# Designing a nanobody against a Fido domain-containing protein

The target is a Fido domain-containing protein from Alkalihalophilus.

Target sequence: MQVKEYKPSSYNLDAYPILFELENHMRDTIFLNKKYYDPKDIPHVMTFSMLYLQLQKQYSKGNRAFSHLMLAFIEKSLPIRNKVCHMEEITEDEFDTLELCLKLVRIGIKNRDYKFNK

Starting nanobody, numbered sequentially along the chain: QVQLVESGGGLVQPGGSLRLSCAASGFDISFASMYWVRQAPGKGPEWLSHMSLLGTYIKYTDSVKGRFTISRDNAKNTLYLQMNSLKPDDTAVYYCVARIYLLGGAYYWGQGTQVTVSS

Modelled complex:
């Protein structure tokens, strides 16, 4: 049975720091290994969706810096990010999706850093 | 499998304090949104507080703001509610509620713990 949602103030302001950190991790990952990108093909400014498409392209070339699961949650975050940027209210479910996405990305980075330092 | 067990309820005088605990098992509390809900006799449930999965979003209903504090200890897999300046109107059964995203986002309820505020 679906329980009625607790109705606090807007989630949108709390979503912005999450999206900011997530986008920075995506940018850092795109430039992590020159094997998977050509600098001439990278636009000077990339939107969230362009960052995702570049990561997906690198994944298809064999880059596993982000897992398929992480990419799936980044994809789920695309429409939510657009709502935040267009001042459309997001739901609790959408906010929780962004938080879970960031949690998974942080875990993936931590595991990658451990392997790199060994 | 999933289990939430509240404790720390009891009888307290007006102005007193109690700390409720909610021990979670069968899932990792750091992958869940956590809530405290109470139900007074003859009334519907009242959602008191929400702590989001990363803890970046913490909200309280107006009736408990400044008196109640939600917190958690991920290492102990336990959620807490510190209740201060208790009033007779706080008398209710208190429930711990979890929304577990890796199990389809359903809501899981504890059995509740009784809090009675009376002279």
């Amino acid at each position: 049975m679906q329980v009625k949602e607790y109705k606090p103030s807007s989630y949108n302001l709390d979503a912005y720091p999450i999206l900011f950190e997530l986008e920075n991790h995506m940018r850092d990952t795109i430039f992590l290994n020159k094997k998977y990108y050509d600098p001439k093909d990278i636009p000077h400014v990339m939107t969230f969706s362009m960052l995702y498409l570049q990561l997906q392209k690198q994944y298809s070339k064999g880059n596993r810096a982000f897992s398929h699961l992480m990419l799936a949650f980044i994809e789920k975050s695309l429409p939510i990010r657009n709502k935040v940027c267009h001042m459309e209210e997001i739901t609790e479910d959408e906010f929780d999706t962004l938080e879970l996405c960031l949690k998974l990305v942080r875990i993936g980075i931590k595991n990658r850093d451990y392997k790199f330092n060994k | 499998q999933v289990q939430l067990v509240e404790s720390g309820g009891g009888l307290v005088q007006p102005g007193g304090s109690l700390r409720l605990s909610c021990a979670a098992s069968g899932f990792d509390i750091s992958f869940a949104s956590m809530y405290w809900v109470r139900q007074a006799p003859g009334k519907g449930p009242e959602w008191l507080s929400h702590m989001s999965l990363l803890g970046t979003y913490i909200k309280y209903t107006d009736s408990v703001k400044g008196r109640f504090t939600i917190s958690r200890d991920n290492a102990k897999n336990t959620l807490y509610l510190q209740m201060n300046s208790l009033k007779p109107d706080d008398t209710a059964v208190y429930y711990c509620v979890a929304r577990i995203y890796l199990l389809g986002g359903a809501y899981y309820w504890g059995q509740g713990t009784q809090v009675t505020v009376s002279s």

All structures and effects on binding described here are computed predictions, not laboratory measurements.

## CDR3 and the neighbouring loops

Problem: What do R99K and Y101Q do together in CDR3?

Solution: They are expected to help, and this design becomes the incumbent, the best so far and the basis for further mutations. Binder Arg99 forms a salt bridge with target Asp93, whereas lysine reaches both Asp93 and Asp96. Gln101 keeps the tyrosine's contact with target Asp96, adds Leu100 and hydrogen-bonds to Thr97, suggesting that a flexible amide suits this partly polar patch.

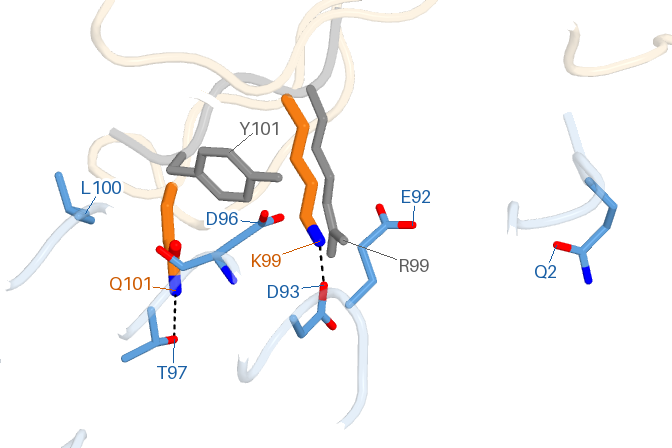
R99K and Y101Q near target Asp93, Asp96, Thr97 and Leu100, with old side chains gray, new ones orange and target residues blue. These views use one predicted model apiece and draw its polar contacts as dashes; the description keeps to bonds found in a majority of the models.

Problem: Can CDR2 accept H50N and L53N?

Solution: The design ranks far worse, with no reliable binding pose. In the incumbent, His50 rests against target Tyr6 and Glu92, while Leu53 touches target Leu100 and hydrogen-bonds to Glu99 through its backbone. Asparagines may fill these spaces poorly.

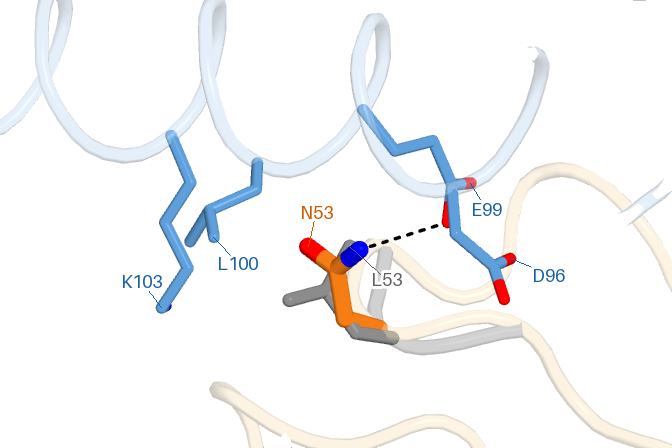
L53N beside target Glu99 and Leu100.

Problem: How does F31V in CDR1 fare with K99H?

Solution: The predicted effect is strongly negative, and the pose becomes uncertain. Valine is probably too short to match Phe31's reach to target Lys103 and Ile107. Histidine, mostly neutral, is a poor stand-in for a lysine paired with acids. Either could be responsible.

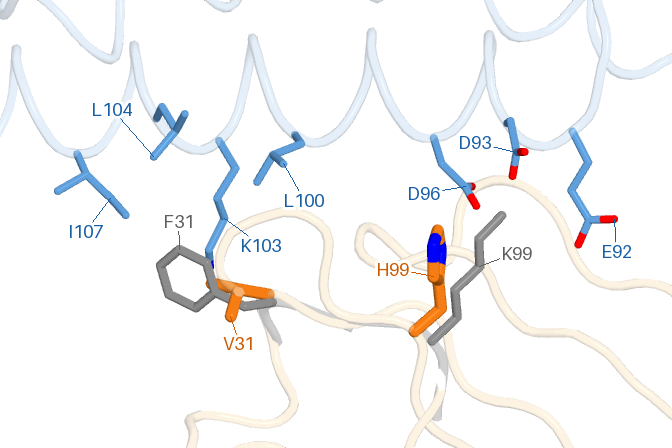
F31V and K99H with target Asp93, Asp96, Lys103 and Ile107.

Problem: What about F31L and K99R at the same positions?

Solution: This pair is expected to hurt. Arginine keeps both salt bridges, but Leu31 touches only target Lys103, giving up Ile107. Binder Ser30 also loses its hydrogen bond to that lysine, so the cost may lie in CDR1.

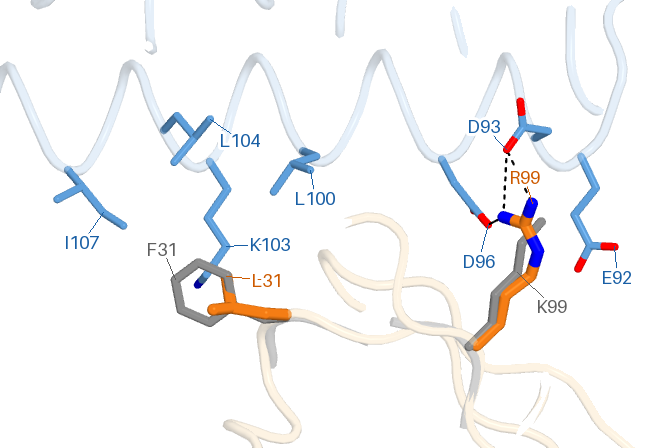
F31L and K99R near target Asp93, Asp96, Lys103 and Ile107.

## CDR1 and CDR2 along the target's helices

Problem: What follows from Y57M in CDR2?

Solution: The ranking is essentially unchanged, and the incumbent stays. Methionine lies against target Tyr11, Asp14 and Phe95 just as tyrosine does, so the aromatic ring seems dispensable.

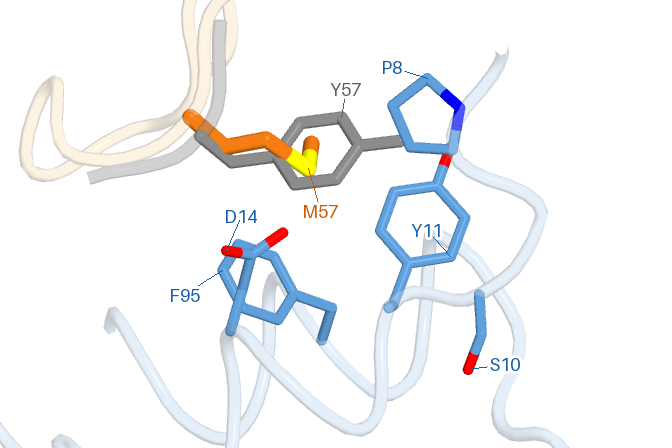
Y57M beside target Tyr11, Asp14 and Phe95.

Problem: What happens with S33R in CDR1 and L102R in CDR3?

Solution: The modelled interface deteriorates. Arg33 replaces serine's hydrogen bond to target Asp96 with salt bridges to Glu92 and Asp96. However, Arg102 loses leucine's hydrophobic contacts with target Phe73 and Leu100, and the pose shifts. New charge pairs apparently cannot offset that disruption.

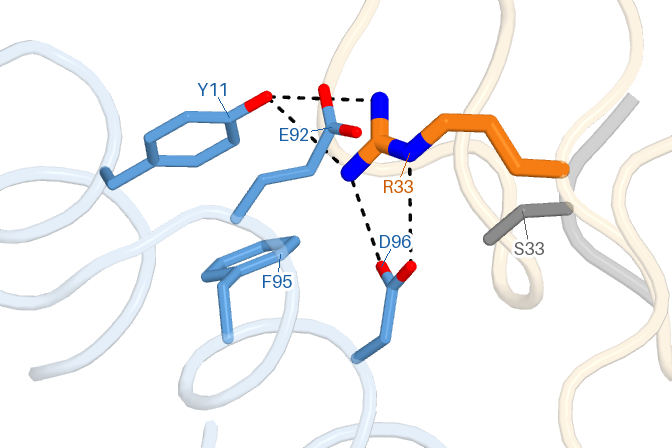
S33R near target Glu92 and Asp96.

Problem: How does CDR1 respond to S30E and F31W?

Solution: Predicted affinity holds level, so neither is kept. Glu30 turns a hydrogen bond with target Lys103 into a salt bridge, and Trp31 adds target Leu100 and Leu104 to phenylalanine's contacts. The richer contacts do not explain the flat result.

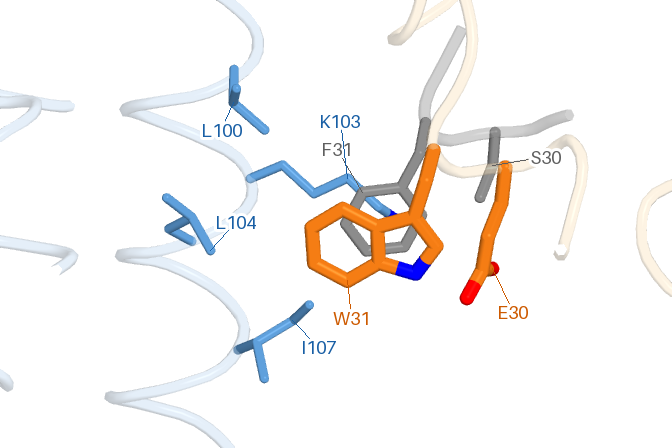
S30E and F31W with target Leu100, Lys103, Leu104 and Ile107.

Problem: What is the effect of Y35V, K59N and L102F, one in each CDR?

Solution: They are expected to reduce affinity sharply. Asn59 hydrogen-bonds to target Tyr6, which lysine only grazes. But Val35 cannot supply tyrosine's hydrogen bond to target Glu92, and Phe102 keeps target Leu100 while losing Phe73. These losses plausibly outweigh the gain.

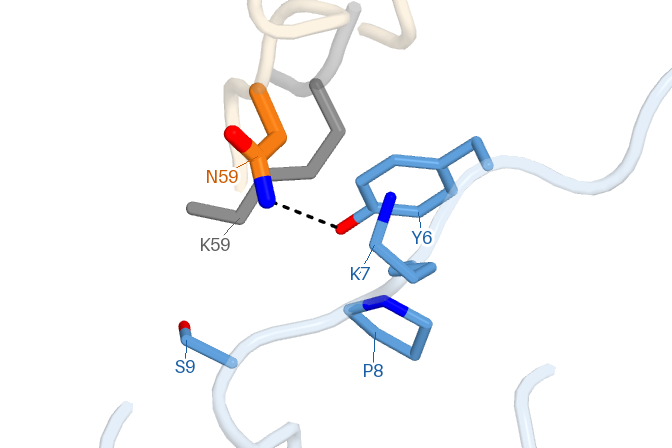
K59N beside target Tyr6 and Pro8.

Problem: How do Y35T and L54M compare with the incumbent?

Solution: They rank worse. Thr35 has a hydroxyl but seems too short to reach target Glu92, although binder His50 now hydrogen-bonds there. Met54 retains the backbone bond to target Glu99 and contact with target Leu102, but loses Lys103. Binder Lys99 also lets go of target Asp96.

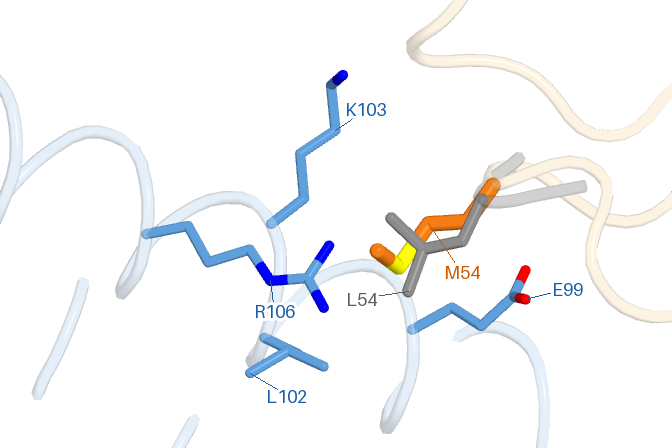
L54M near target Glu99, Leu102 and Lys103.

Problem: What does S30P do to CDR1?

Solution: This single mutation is expected to hurt badly. Proline cannot reproduce serine's hydrogen bond to target Lys103 and only brushes it. Its rigid ring may also reshape the loop, since the effects spread: binder Leu54 loses target Leu102, and binder Lys99 loses target Asp96.

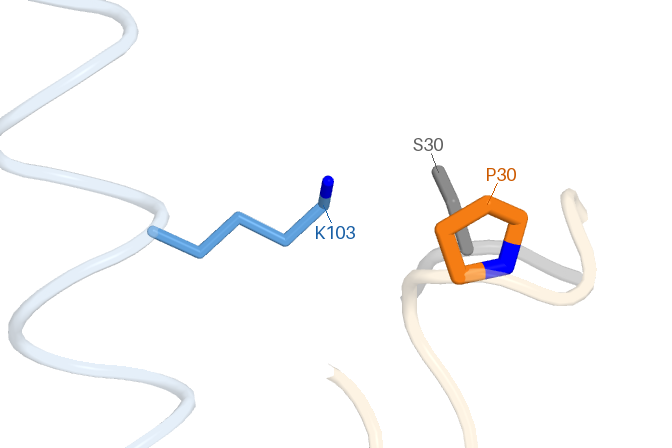
S30P beside target Lys103.

## The target's acidic residues and their surroundings

Problem: What comes of combining L54D with Q101Y?

Solution: The design ranks far worse and has no dependable pose. Aspartate puts negative charge where leucine sits against target Glu99, Leu102 and Lys103, and tyrosine removes the glutamine that bonds to target Thr97. Repulsion from Glu99 is a likely contributor, as the starting design tolerates Tyr101.

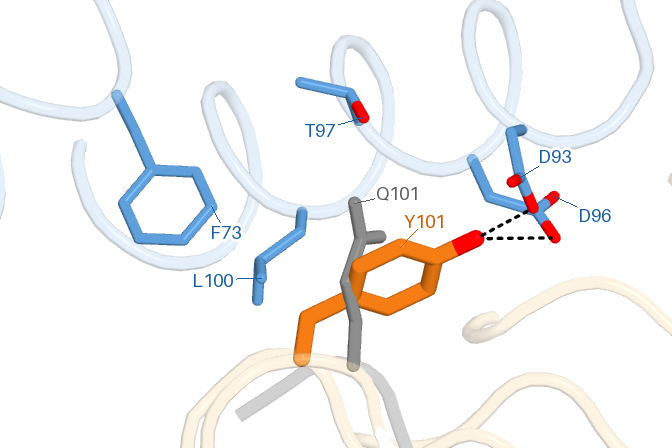
Q101Y near target Asp96, Thr97 and Leu100.

Problem: What does K99R do alone?

Solution: Its predicted effect is neutral, and lysine stays. Both side chains bridge target Asp93 and Asp96, so positive charge seems to matter more than shape. This points to Y101Q as the main source of the first step's gain, and to F31L as the likelier cost when paired with K99R.

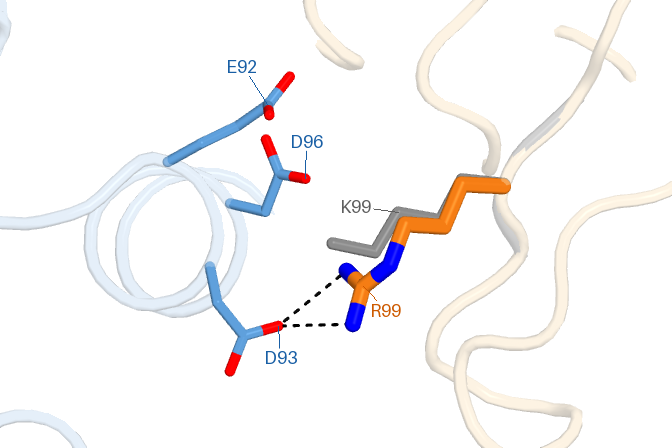
K99R with target Asp93 and Asp96.

Problem: How does Y57R change things?

Solution: It is expected to enhance affinity and becomes the incumbent. Arginine preserves tyrosine's contacts with target Tyr11, Asp14 and Phe95, while adding a salt bridge to Asp14 and hydrogen bonds to Ser10, including its backbone. Its long stem and charged tip appear to suit a patch that is both aromatic and acidic.

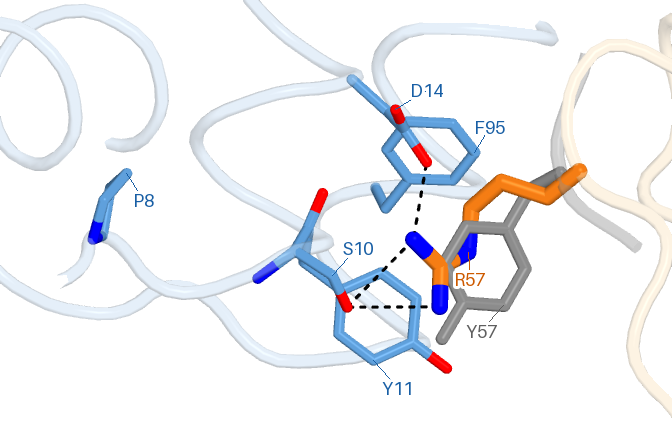
Y57R among target Ser10, Tyr11, Asp14 and Phe95.

Problem: Next door, what does T56I do?

Solution: The design ranks about the same and is set aside. Threonine's hydrogen bond to target Glu99 gives way to isoleucine's packing against target Asp14, Ile18 and Phe95, apparently an even trade.

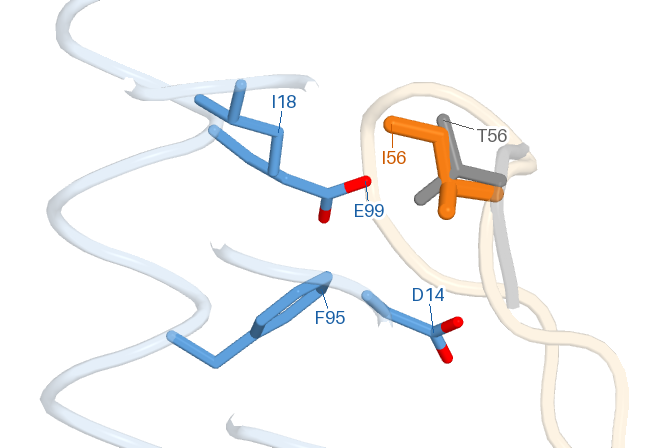
T56I with target Asp14, Ile18, Phe95 and Glu99.

Problem: How do Y35N, L54Q and R57K fare?

Solution: The modelled interface deteriorates greatly. Asn35 loses target Glu92, and Gln54 holds target Glu99 but leaves Leu102 and Lys103. Lys57 keeps the salt bridge to target Asp14 but not the bond to Ser10's backbone. The blame cannot be assigned to any one mutation.

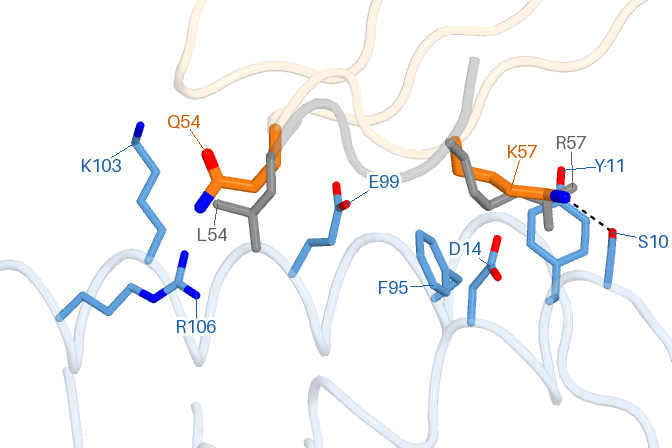
L54Q and R57K near target Ser10, Asp14, Glu99 and Lys103.

## Across the three loops

Problem: What results from F31L, T56I and Y107K together?

Solution: The predicted effect is positive, and all three enter the incumbent. Leu31 keeps only target Lys103, Ile56 trades the Glu99 bond for target Asp14 and Ile18, and binder position 107 has no lasting contact before or after. Elsewhere, binder Gln101 gains a hydrogen bond to target Asp93, and binder Leu102 reaches target Leu69. The mutated residues' own contacts do not explain the gain, which may be indirect.

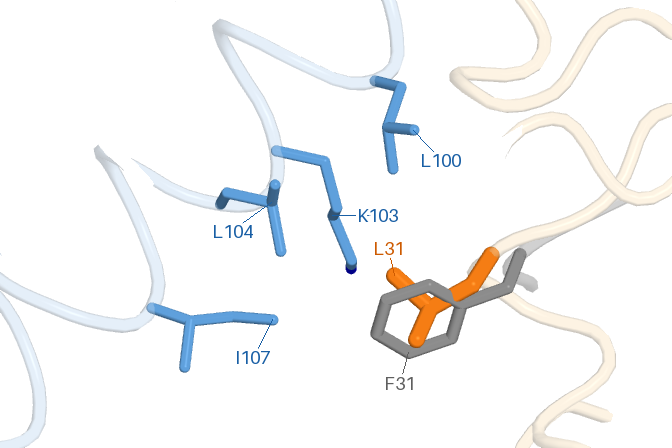
F31L beside target Leu100, Lys103 and Ile107.

Problem: Does the interface accommodate H50S, L53Y and L102V?

Solution: The design ranks far worse, and its placement becomes unreliable. Binder His50 only skims target Glu92, so the leucines are likelier causes. Tyrosine may crowd Leu53's place against target Glu99, Leu100 and Lys103, while valine may fall short of target Leu69, Phe73 and Leu100.

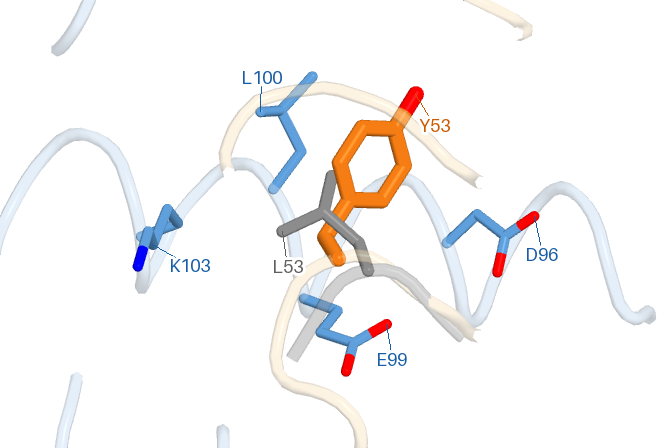
L53Y near target Glu99, Leu100 and Lys103.

Problem: What do G55S and R57T do in CDR2?

Solution: They are expected to reduce affinity greatly. Like glycine, Ser55 hardly meets target Glu99, though it may constrain the loop. Thr57 still touches target Tyr11 and Phe95, but loses Ser10 and replaces the Asp14 salt bridge with a hydrogen bond. Binder Gln101 and Leu102 also lose their newly gained contacts.

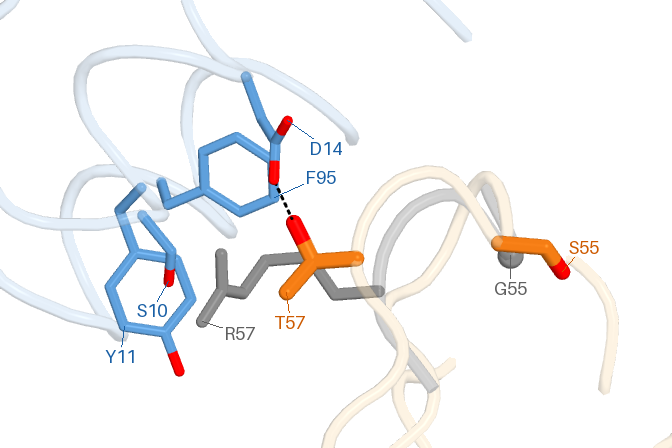
G55S and R57T with target Ser10, Tyr11, Asp14 and Phe95.

## What this target wants from a binder

The best design carries F31L, T56I, Y57R, R99K, Y101Q and Y107K. It ranks far better than the start, with a confidently predicted interface.

Final sequence: QVQLVESGGGLVQPGGSLRLSCAASGFDISLASMYWVRQAPGKGPEWLSHMSLLGIRIKYTDSVKGRFTISRDNAKNTLYLQMNSLKPDDTAVYYCVAKIQLLGGAKYWGQGTQVTVSS

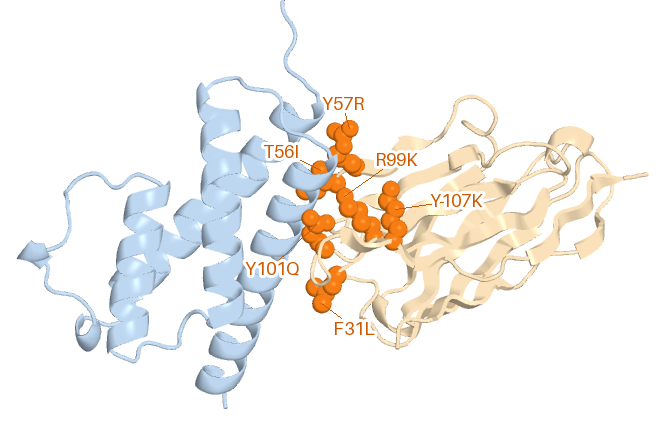
The whole final complex, target pale blue and binder pale orange, with side chains that differ from the start as orange spheres.

The predictions favor positive charge facing the target's acids: lysine or arginine at binder position 99 for Asp93 and Asp96, and arginine at 57 for Asp14, Ser10 and the nearby aromatics. They also favor hydrogen bonds from binder Gln101 to target Asp93 and Thr97, Tyr35 to target Glu92, Ser33 to target Asp96, and Ser52 and the CDR2 backbone to target Glu99.

Leucine is the preferred side chain at binder positions 53 and 54, against the target helix bearing Glu99 and Lys103, and at 102, against target Leu69, Phe73 and Leu100. Binder position 56 accepts threonine or isoleucine, and 31 takes several sizeable hydrophobic residues, depending on context.

The predictions argue against proline at binder position 30. Designs that shorten Tyr35 or Arg57, remove the charge at 99 or replace those leucines also rank worse, though that evidence comes from combined mutations.